The starting design was a nanobody directed at an aspartyl protease from unclassified Euryarchaeota, possibly a single domain of that protein.

Target sequence: MGIVHCNATLFSPDRSRSAAIELLVDTGSTLTWVPEEIATELGVRPSGIGEFQTGDGKTIHRPIGEAPLEVAGRRLTVPIAFARPEDARVLGVTAMEILTLVVDPVTRSLSATGRYLFLRLAA

Starting nanobody: EVQLQASGGGLVQAGGSLRLSCAASRSPLSRFISGWYRQAPGKQRELVASILSGGYTIYPDSVKGRFAISRDNAENTVYLQMNSLKPEDTAVYYCNTKEFLGRPFWGQGTQVTVSS

Numbering runs sequentially along each chain and follows no antibody scheme. All structures and binding effects here come from computation, and none was measured.

The nanobody sat against an acidic helical stretch of the target and a neighbouring strand. On the helix, I33 of CDR1 lay against target E37 and E41. CDR2 supplied L52 against target E37, I38 and E41, S53 hydrogen-bonded to E37, and I58 against E41 and L42, while its Y56 covered target I21, P35 and I38. From CDR3, K98 formed a salt bridge with target E41, and F100 rested on E36, E37 and T40. Along the strand and adjoining loop, binder Y59 and D61 paired backbone to backbone with target S18 and S16 respectively, and binder K64 hydrogen-bonded to S18.

## Trial 1: I33T

With I33T in CDR1, predicted affinity decreased sharply. The isoleucine had packed against target E37 and E41, whereas the threonine variant could not be placed reliably. Glutamate has a nonpolar stem behind its charged tip, and a smaller, more polar residue may cover those stems poorly.

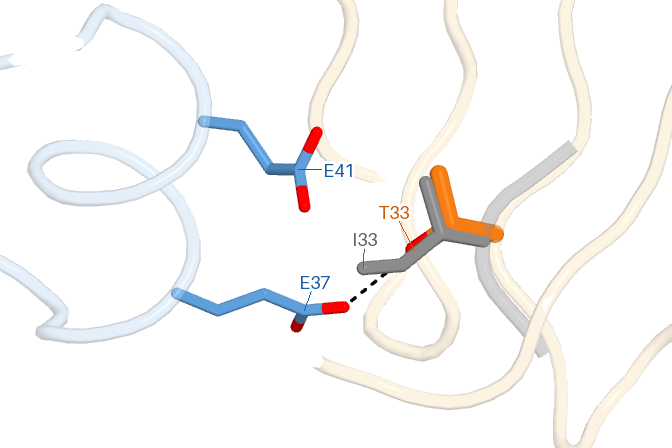
I33T near target E37 and E41, with the old side chain in gray, the new one in orange and target residues in blue. These views use one predicted model apiece and draw its polar contacts as dashes; only those that persist from model to model count as bonds in the text.

## Trial 2: S53A

S53A was predicted to bind much more weakly than the current lead, still the starting design. This CDR2 serine had hydrogen-bonded to target E37 through both backbone and side chain. The variant's pose was uncertain, but losing the hydroxyl beside a carboxylate is a plausible cause.

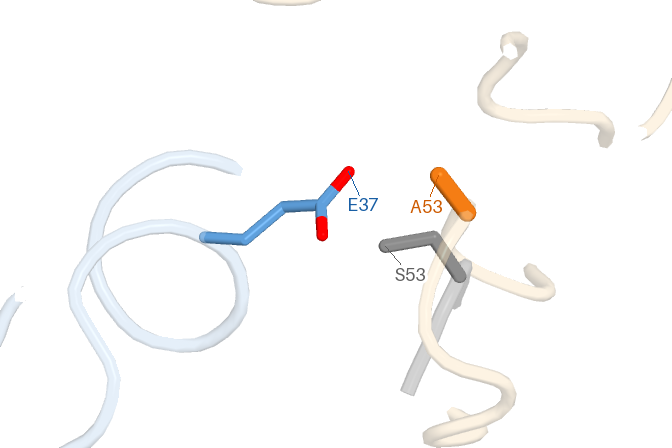
S53A beside target E37.

## Trial 3: S53A+Y56F

The pair S53A+Y56F was a far poorer predicted binder, with no dependable pose. It removed the hydroxyl that bonded to target E37 and the one on the CDR2 ring covering target I21, P35 and I38. Since S53A alone had caused a large drop, the effect of Y56F remained unknown.

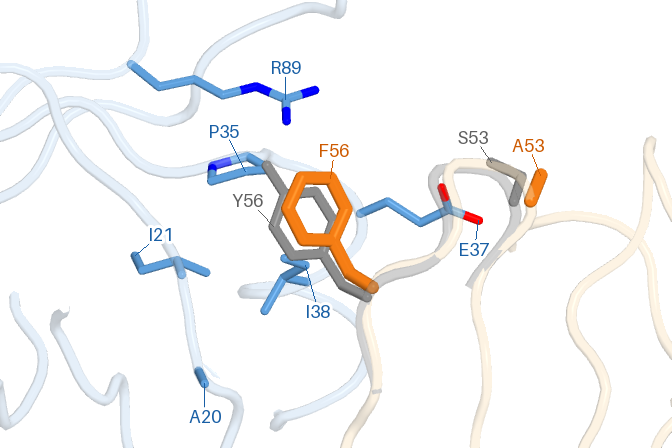
S53A+Y56F with target A20, I21, P35, E37, I38 and R89.

## Trial 4: L101Y

The modelled interaction got much weaker with L101Y in CDR3. Leucine had only grazed target T40, and the tyrosine variant did not settle into a clear position. So marginal a contact does not explain the size of the loss.

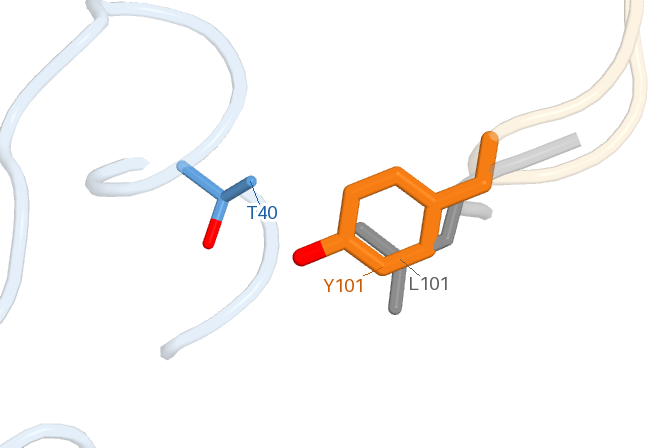
L101Y near target T40.

## Trial 5: L52R

L52R was predicted to be strongly deleterious. The CDR2 leucine had nestled among target E37, I38 and E41, and the arginine variant gave no trustworthy complex. A positive charge might seem suited to these glutamates, but the spot probably calls for close nonpolar packing, particularly against I38.

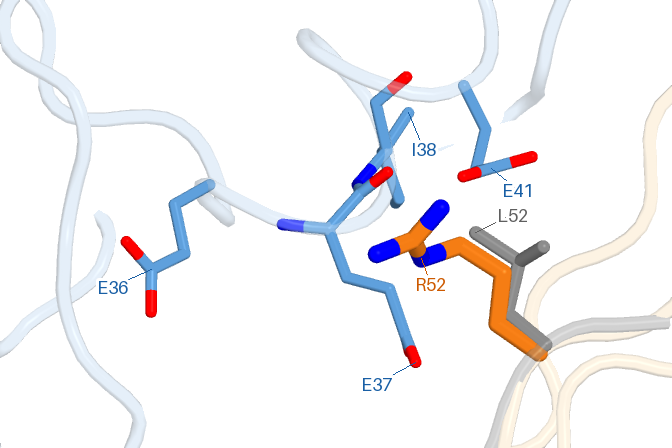
L52R laid onto the earlier design's pose, with target E36, E37, I38 and E41.

## Trial 6: L52Y

Predicted affinity fell steeply with L52Y. The leucine's fit against target E37, I38 and E41 gave way to an uncertain arrangement. Tyrosine offers plenty of nonpolar surface, but its long, flat ring may not fit the same space.

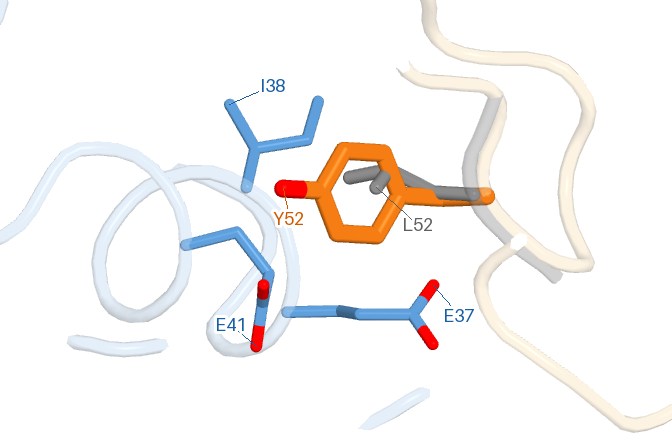
L52Y laid onto the earlier design's pose, with target E37, I38 and E41.

## Trial 7: I33F

I33F made a much poorer predicted binder. No convincing pose emerged to replace the isoleucine's packing on target E37 and E41. Phenylalanine is also hydrophobic, so this result and I33T together suggest that size and shape matter here.

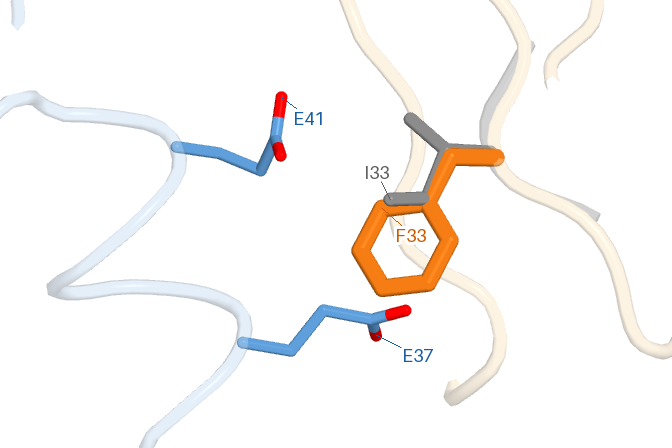
I33F laid onto the earlier design's pose, with target E37 and E41.

## Trial 8: L52I

L52I was predicted to bind far more weakly, and its placement was unresolved. Isoleucine matches leucine in size but branches closer to the backbone. Alongside the arginine and tyrosine results, this suggests that the space among target E37, I38 and E41 favors leucine's particular shape.

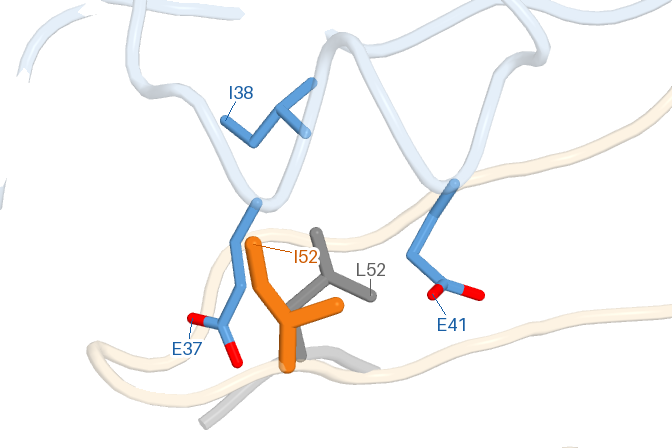
L52I among target E37, I38 and E41.

## Trial 9: Y56K

Y56K weakened the modelled interaction greatly. Tyrosine had spread across the nonpolar target residues I21, P35 and I38, while the lysine variant lacked a reliable pose. A slender, charged chain is probably a poor replacement for a broad ring on this patch.

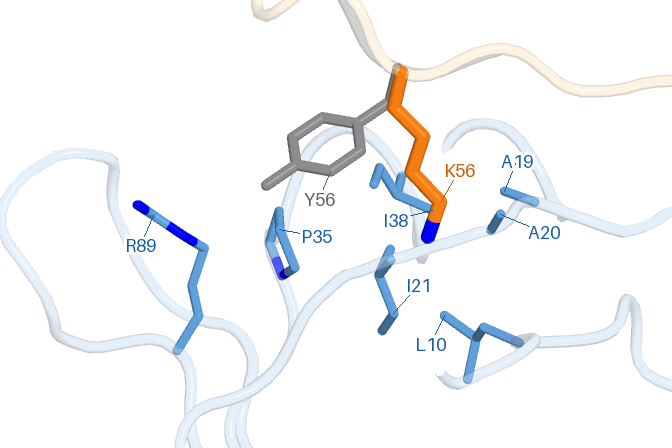
Y56K laid onto the earlier design's pose, with target L10, A19, A20, I21, P35, I38 and R89.

## Trial 10: F100L

Predicted affinity decreased with F100L, though less severely than in the preceding trials. The CDR3 ring had lain across target E36, E37 and T40. The variant's position was uncertain, but leucine may keep the nonpolar character while covering too little of the helix.

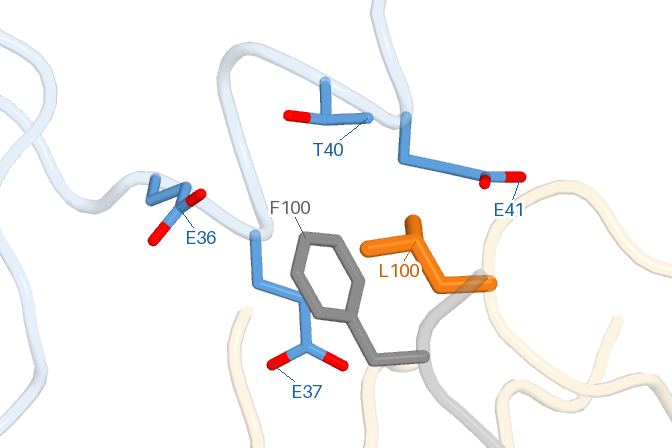
F100L with target E36, E37, T40 and E41.

## Trial 11: I33N

I33N was predicted to be highly deleterious and left the complex poorly defined. Asparagine put a polar amide where isoleucine had met target E37 and E41. With threonine and phenylalanine also faring badly, the position seemed to need a medium-sized aliphatic side chain.

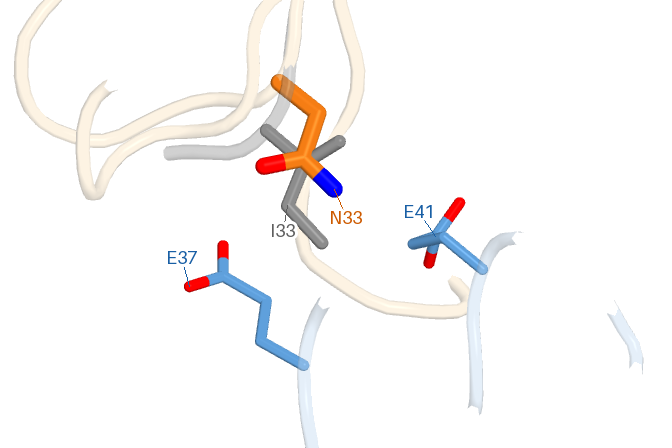
I33N near target E37 and E41.

## Trial 12: L101M

The L101M variant was predicted to bind much more weakly and could not be positioned with confidence. Again, the leucine's faint contact with target T40 offers little explanation. It might help shape CDR3, but that is conjecture.

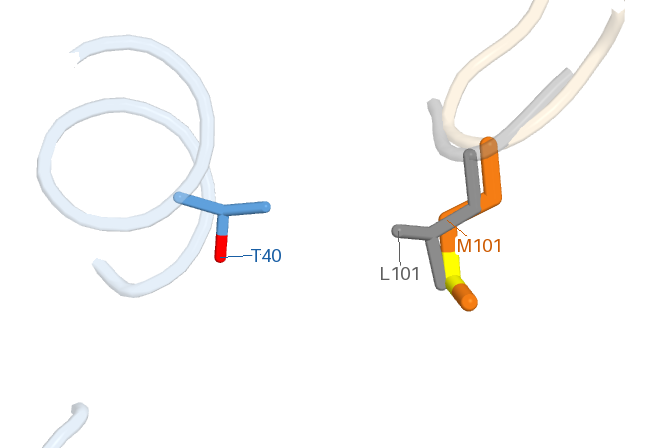
L101M near target T40.

## Trial 13: Y59F

Y59F was predicted to bind more tightly and became the current lead. This CDR2 residue paired with target S18 through the backbone both before and after the substitution. The tyrosine hydroxyl was evidently dispensable for that pairing, but the contacts do not reveal why removing it helped.

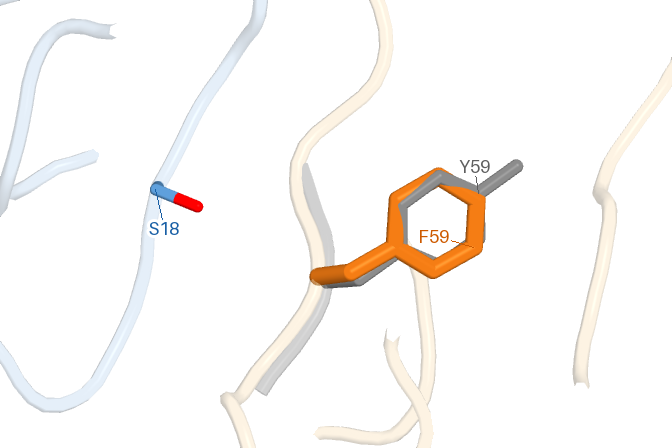
Y59F beside target S18.

## Trial 14: F32R+T57N

Adding F32R+T57N to the Y59F design increased predicted affinity, and both substitutions were carried forward. Neither residue at CDR1 position 32 made sustained contact with the target. In CDR2, asparagine only brushed target S18, A19 and A20, as threonine had, and binder Y56 lost its packing on target P35. These contacts do not account for the gain, and neither substitution can be credited alone.

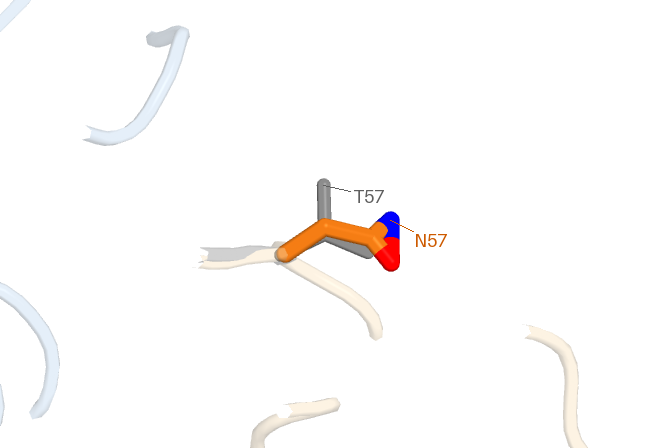
T57N, with no target residue close enough to be drawn.

## Trial 15: F59D

F59D was a poorer predicted binder than the current lead and was dropped. The backbone bond to target S18 survived, and binder I58 and D61 even gained packing on target R17 and S16 respectively. The contacts therefore leave the loss unexplained. Tyrosine, phenylalanine and aspartate all kept the pairing, so the preference for phenylalanine may reflect a nonpolar ring suiting its local surroundings.

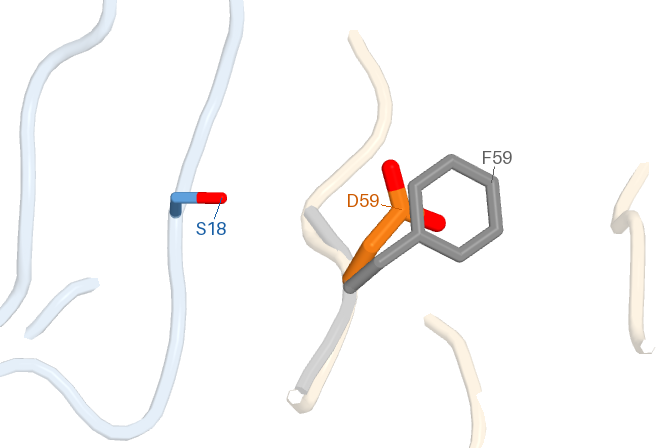
F59D beside target S18.

## Trial 16: Y56W

The modelled interaction got stronger with Y56W, which joined the current lead. By then the tyrosine packed only on target I21 and I38. Tryptophan gave up I21, kept I38, regained P35 and reached R89, while binder G54 gained a backbone hydrogen bond to target E37. The larger ring probably spans this patch better and may help seat CDR2, a reading consistent with the lysine result.

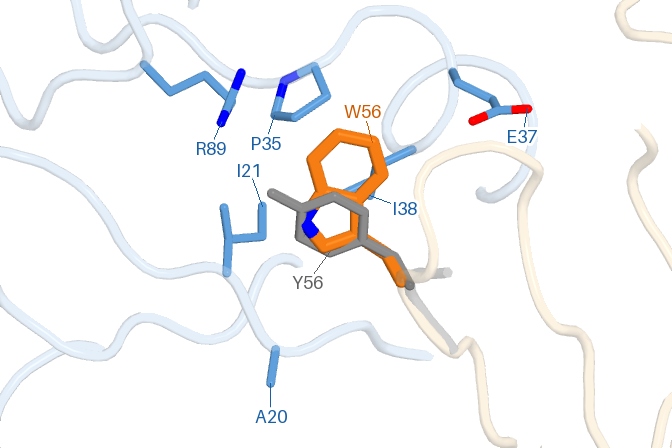
Y56W with target A20, I21, P35, E37, I38 and R89.

## Trial 17: I58W

I58W caused a large decrease in predicted affinity. The CDR2 isoleucine had fitted against target E41 and L42, and the tryptophan variant had no credible pose. There may be too little room here for so bulky a ring.

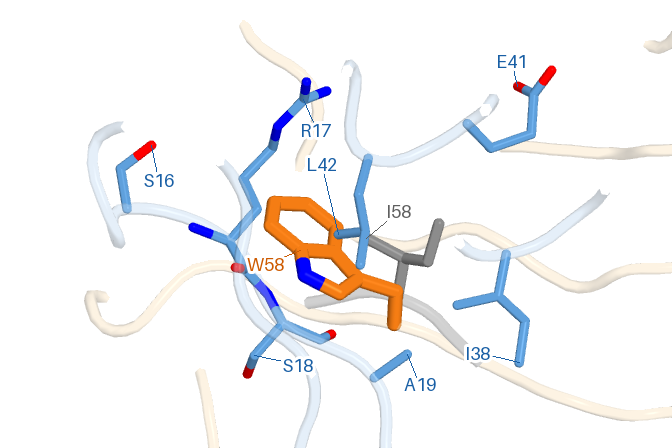
I58W laid onto the earlier design's pose, with target S16, R17, S18, A19, I38, E41 and L42.

## The final design and what the target wants

The best design came from trial 16 and carried F32R+Y56W+T57N+Y59F. It was a far better predicted binder than the start, with a confidently modelled interface that also included framework L47 packing on target R17.

Final nanobody: EVQLQASGGGLVQAGGSLRLSCAASRSPLSRRISGWYRQAPGKQRELVASILSGGWNIFPDSVKGRFAISRDNAENTVYLQMNSLKPEDTAVYYCNTKEFLGRPFWGQGTQVTVSS

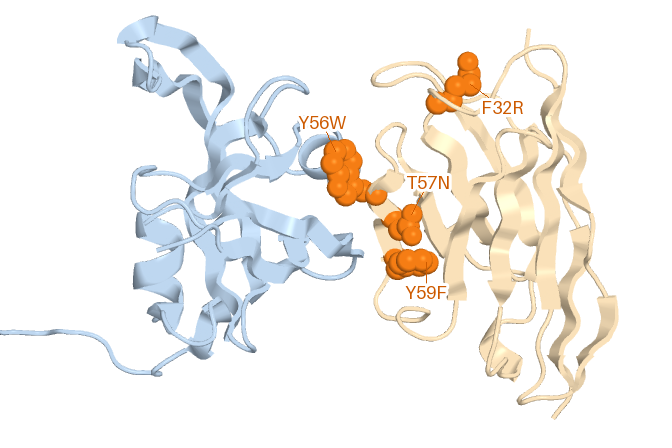
The whole final complex, with the target in pale blue, the binder in pale orange and side chains that differ from the start as orange spheres.

The predictions favor closely fitted nonpolar side chains against the target helix, despite its acidity: binder I33 on E37 and E41, L52 among E37, I38 and E41, I58 on E41 and L42, and aromatic F100 across E36, E37 and T40. They also favor a hydroxyl at binder position 53 for target E37, and a large aromatic at position 56 over target P35, I38 and R89.

Along the strand, the predictions favor phenylalanine at binder position 59, with its backbone paired to target S18. R32 and N57 were supported only as a pair. The binder's K98 salt bridge to target E41, and the hydrogen bonds from D61 to target S16 and K64 to target S18, persisted but were never tested by substitution.

In the binder, the predictions argue against polar residues at 33, charge at 52, 56 or 59, extra bulk at 33, 52 or 58, and trimming S53 or F100. Even conservative swaps of L52 and L101 were predicted to be very costly, so both leucines are best kept.